# Designing a nanobody against an MmcQ/YjbR family protein

The target was an MmcQ/YjbR family DNA-binding protein from Gammaproteobacteria.

Target sequence: MDYENTRSYLLSQPEAIEDFPFGLDVAVMKIGGKMFATLTEKDGMASTNLKCDPHEALMLRDIFSAVKPGYHMNKSHWNTVVLDGSVPVGEIERMIDRSYALVVKNLRKAERWALEIRHGKAVLYR

Its site combined a nonpolar patch (P21, F22, V28, M35), nearby charges (D19, K30, K34) and a loop stretch from H72 to H77. The binder was a 114-residue nanobody, numbered sequentially rather than by an antibody scheme.

Starting sequence: QVQLVETGGGLVQPGGSLRLSCTASGFTDETNFMTWYRQAPGKQRELVAVIFIESGSTNYTDSVRGRFTISRDNTKNMVYLQMNSLKPEDTAVYYCNVDFGSSWGQGTQVTVSS

All structures and binding outcomes here were computed, not measured. Each trial was compared with the parent sequence, meaning the best design up to that point.

## The CDRs around the nonpolar patch

Trial 1 combined N32V in CDR1 with G101E in CDR3 and gave a large predicted loss. Binder N32 had packed against target M73 and hydrogen-bonded to the backbone of N74, while binder G101 had only grazed target G33. Valine cannot form a side-chain hydrogen bond, which may have mattered, but the variant had no reliable pose to inspect.

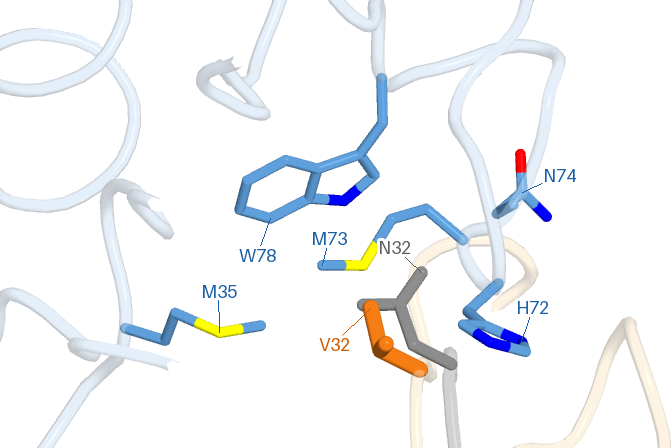
N32V near target M73 and N74, with the old side chain gray, the new one orange and target residues blue. Dashes in these pictures mark polar contacts in a single prediction; the discussion ignores those that don't recur across predictions.

Trial 2, S55Y in CDR2 with D99F in CDR3, also brought a large predicted loss. Binder S55 had made no consistent contact, and D99 had just brushed target M35. Two aromatic rings may have been too bulky, though the model could not place this variant with confidence.

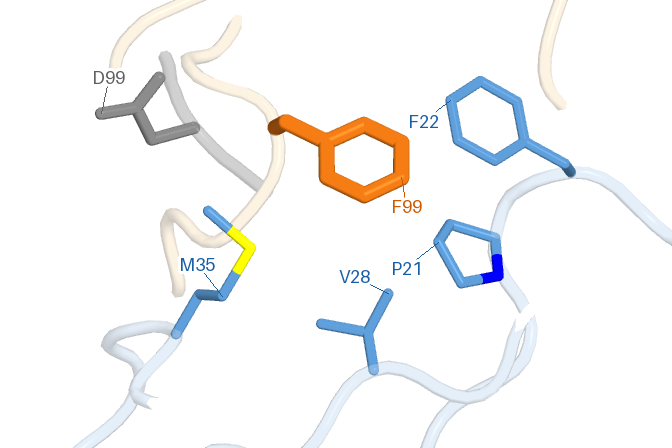
D99F laid onto the earlier design's pose, near target P21, F22, V28 and M35.

In trial 3, N32L, V50W and F100E together produced a large predicted loss. The original residues had all touched the target: N32 at M73 and N74, V50 in CDR2 at F22, and F100 in CDR3 at P21, F22, V28 and K30. No dependable pose emerged, so the responsible mutation was unknown.

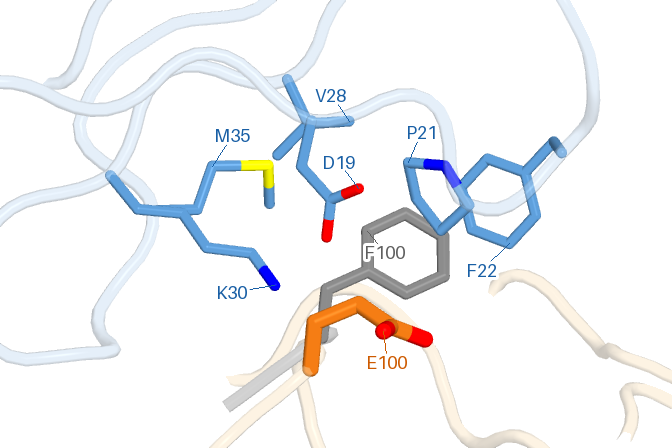
F100E among target D19, P21, F22, V28 and K30.

Trial 4 made F100D alone, for a large predicted gain. The aspartate gave up the ring's contact with target F22 but kept the packing on P21 and V28 and the backbone hydrogen bond to K30. It added a salt bridge to that lysine, which apparently outweighed sitting near the negative target D19.

Elsewhere, binder F33 picked up target F22, binder N32 reached M35, and framework Y37 hydrogen-bonded to the backbone of P21, although binder S102 stopped packing on G33. The smaller residue may have let its neighbors settle closer. F100D entered the parent sequence.

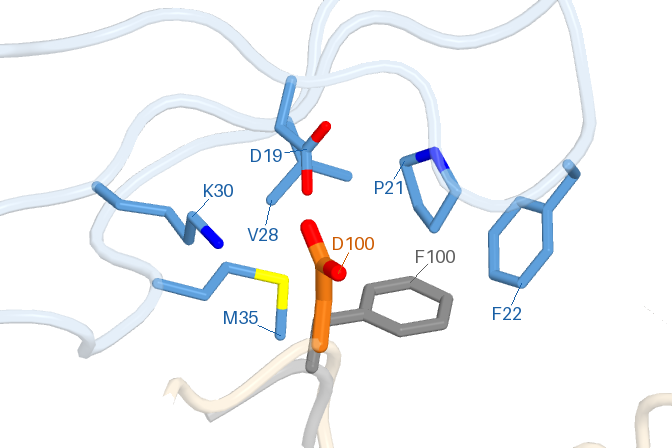
F100D with target D19, P21, F22, V28 and K30.

## CDR2 and the two flanking loops

Trial 5 tested S57R in CDR2, and the result was a large predicted loss. Arginine packed against target H72, which serine had hardly reached. Across the interface, however, binder D99 lost its contact with target M35, and S102 lost its backbone hydrogen bond to target G33. Fitting the long side chain may have shifted CDR3 out of place.

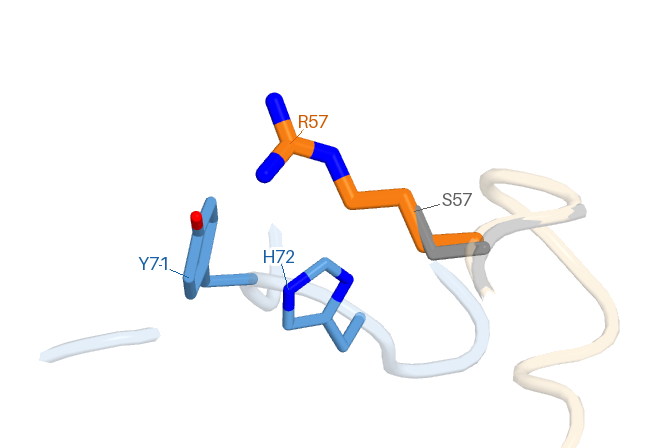
S57R beside target Y71 and H72.

A large predicted loss followed in trial 6, which paired D29G in CDR1 with D100Y. Binder D29 had made a backbone hydrogen bond to target N74, and glycine could have loosened that loop. Tyrosine could not replace the salt bridge to target K30. Either explanation was plausible, as the binding pose was unresolved.

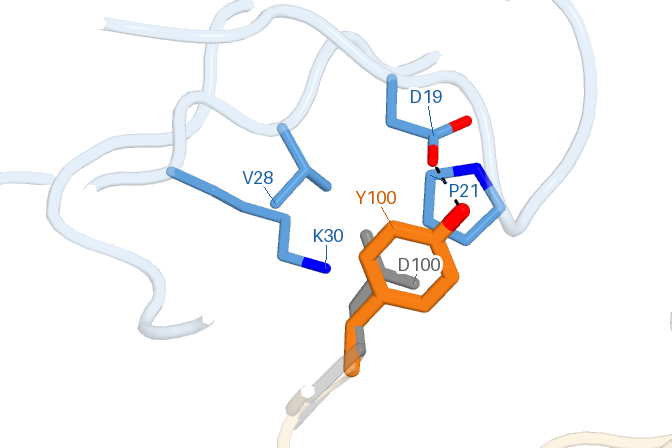
D100Y near target D19, P21, V28 and K30.

Trial 7 introduced S55R and G101F, with a large predicted loss. Both replaced residues had been marginal contacts. Binder R55 now packed on target Y71 but sat near the positive K75, while F101 packed on target P21 and K30 and made a backbone hydrogen bond with G33.

Binder D100 gained a salt bridge to target K34, but the binder's Q1, E30 and D99 lost their links to R108, K51 and M35, respectively. Charge repulsion and those broken contacts probably outweighed the additions.

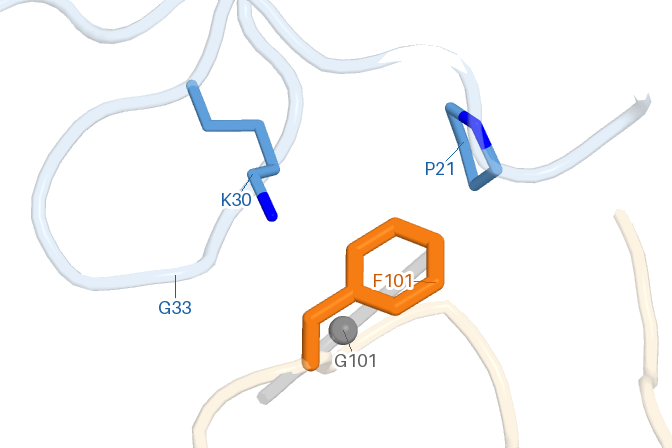
G101F against target P21, K30 and G33.

For trial 8, E30D in CDR1, I53V in CDR2 and D100F added up to a large predicted loss. Binder D30 kept the salt bridge to target K51 and the packing on H77, and added N74. Position 53 stayed out of steady contact. Restoring phenylalanine at 100 removed the salt bridge to target K30 and undid the contacts that binder N32, F33 and Y37 had gained in trial 4, making it the likeliest cause.

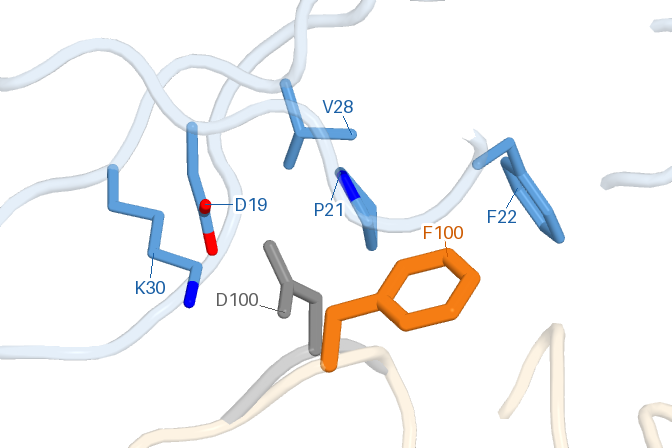
D100F with target P21, F22, V28 and K30.

Trial 9 made three conservative mutations, S55T, D100E and S102N, and showed a predicted loss. Binder T55 still only grazed target H72, and N102 kept the backbone bond to target G33 while adding packing there. E100 retained the salt bridge to target K30 but left V28. The binder also lost the N32 contact with M35, the Y37 bond to P21 and the F52 contact with F22. Glutamate's extra length may have spoiled the fit, though it was not tested alone.

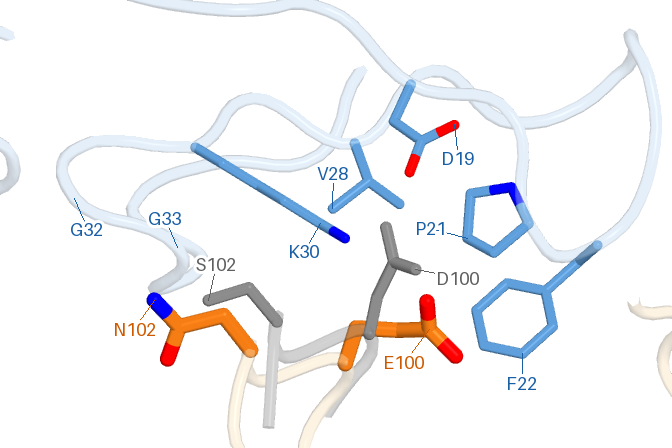
D100E and S102N near target D19, P21, K30 and G33.

With S57P alone, trial 10 came out as a large predicted loss. Serine had made only a glancing contact with target H72, and the variant found no convincing pose. Proline restricts the backbone and removes its amide hydrogen, so it may have distorted CDR2.

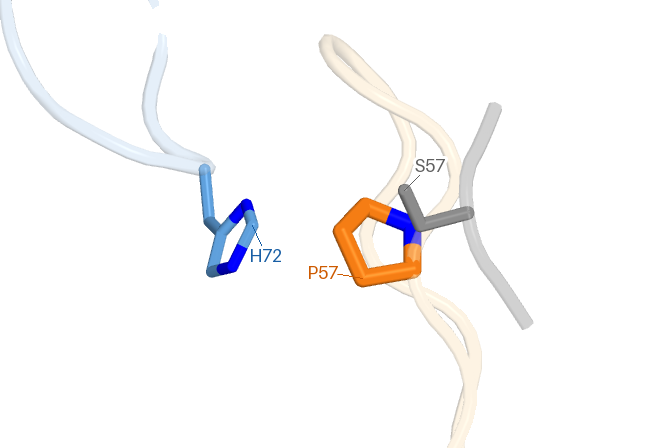
S57P near target H72.

## CDR3 and the contacts with the target's H72 to H77 loop

Trial 11, I53V with S102D, yielded a predicted gain. Neither residue at binder position 53 touched the target consistently. In CDR3, D102 packed on target G33 in place of serine's backbone hydrogen bond. These contacts did not explain the gain. Both mutations joined the parent sequence.

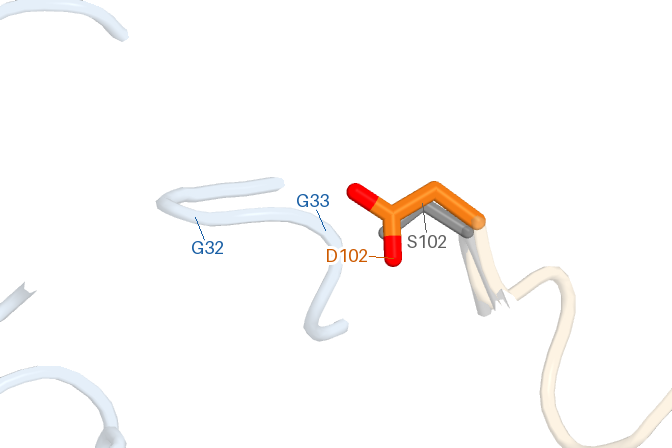
S102D beside target G32 and G33.

Trial 12 combined E30I, G101L and the reversion D102S, for another predicted gain. Binder I30 gave up the salt bridge to target K51 and packed on N74 as well as H77. L101 lightly touched target K30, G33 and K34. S102 recovered its backbone bond with target G33 and added a hydrogen bond to K30, while binder S55 lost one to H72. No single mutation could be credited, and all three were carried forward.

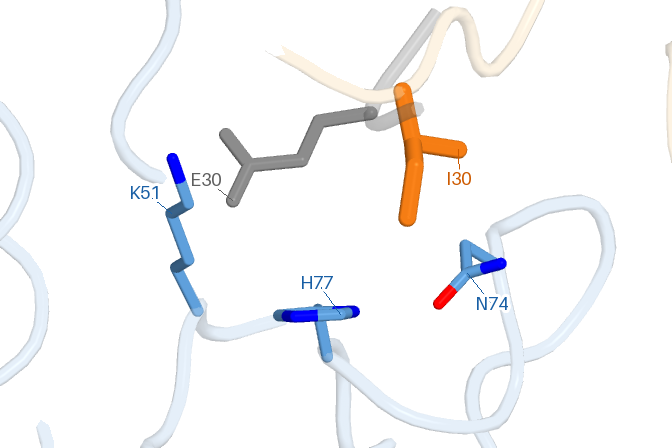
E30I with target K51, N74 and H77.

In trial 13, I30E and D99S led to a large predicted loss. Binder I30 had rested on target N74 and H77, and D99 on target M35, but the variant could not be positioned reliably. Earlier parent sequences had tolerated glutamate at 30, which pointed tentatively to D99S.

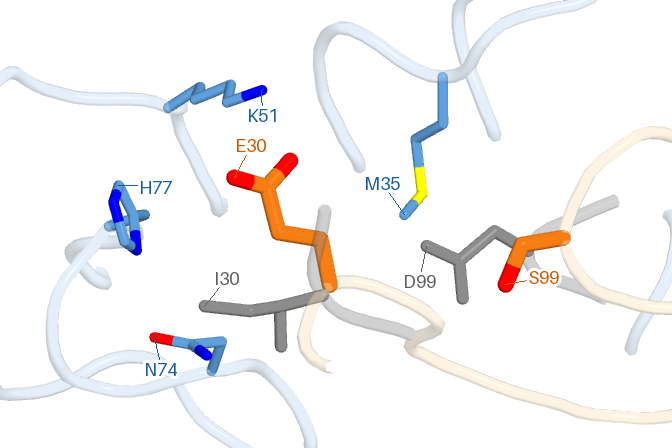
I30E and D99S near target M35, K51, N74 and H77.

Trial 14 tested D100N and returned a predicted loss. Asparagine has nearly the shape of aspartate without the charge. It replaced the unfavorable charge pairing at target D19 with a hydrogen bond and kept the P21 contact and the backbone bond to K30. However, it lost the K30 salt bridge and the packing on D19, V28 and K30. Attraction to the lysine thus seemed worth more than relief from D19.

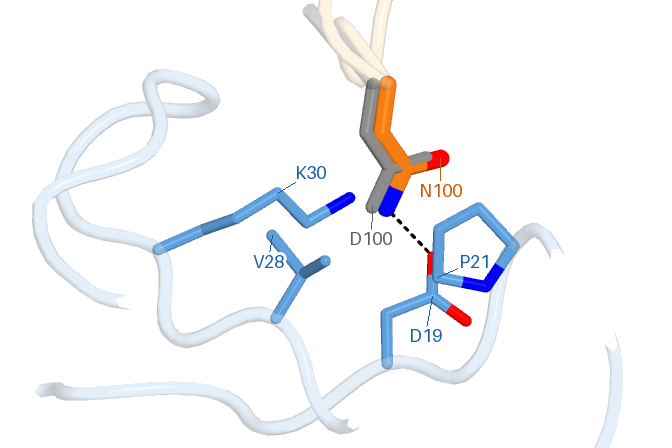
D100N between target D19, P21, V28 and K30.

Trial 15 paired F52Y in CDR2 with D99S and suffered a large predicted loss. Binder F52 had packed on target F22 and H72, where an added hydroxyl might not fit, and D99 had contacted target M35. No trustworthy pose was found. D99S again fell under suspicion, without being isolated.

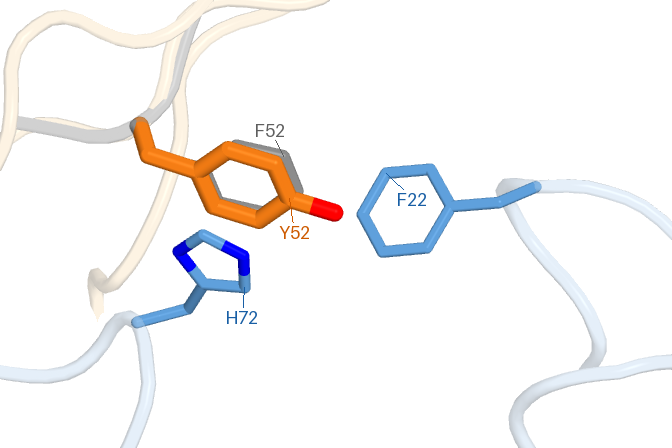
F52Y laid onto the earlier design's pose, near target F22 and H72.

Trial 16, I30N, left predicted binding essentially unchanged. Asparagine kept the packing on target N74 and exchanged packing on H77 for a hydrogen bond, suggesting that this spot accepted either polar or nonpolar contact. The parent sequence kept I30.

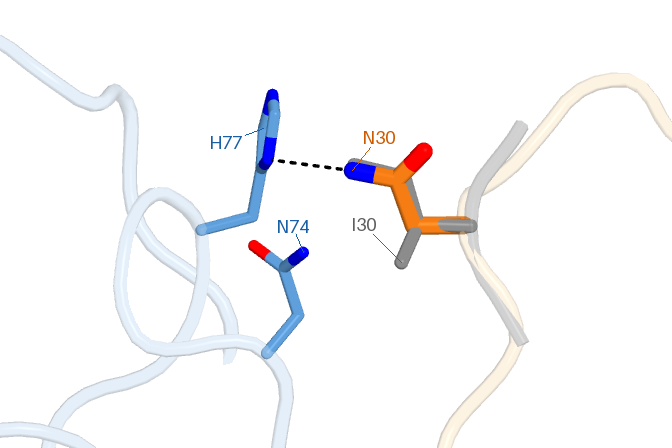
I30N beside target N74 and H77.

## The whole interface

The best design came from trial 12 and carried E30I, I53V, F100D and G101L. It showed a large predicted gain over the start, with a confidently modelled interface.

Final sequence: QVQLVETGGGLVQPGGSLRLSCTASGFTDITNFMTWYRQAPGKQRELVAVIFVESGSTNYTDSVRGRFTISRDNTKNMVYLQMNSLKPEDTAVYYCNVDDLSSWGQGTQVTVSS

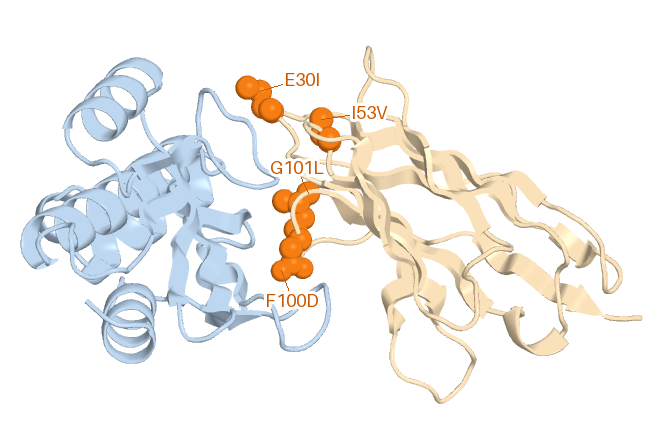
The final complex, with the target pale blue, the binder pale orange and side chains that differ from the start as orange spheres.

The predictions most clearly favored a short, negative side chain at binder position 100, paired with target K30. Aspartate outperformed phenylalanine and asparagine in single mutations. Around it, the favored design covered target F22 with the hydrophobic F33, L47, V50 and F52, and contacted M35 through F33 and D99. Binder Y37, N32 and S102 hydrogen-bonded to the target backbone at P21, N74 and G33, respectively. Position 30 accepted isoleucine or asparagine and did not appear to need a salt bridge.

The predictions disfavored arginine or proline at binder position 57. Less certainly, since other mutations came with them, they also disfavored replacing N32 or D99 and putting bulky residues at 55.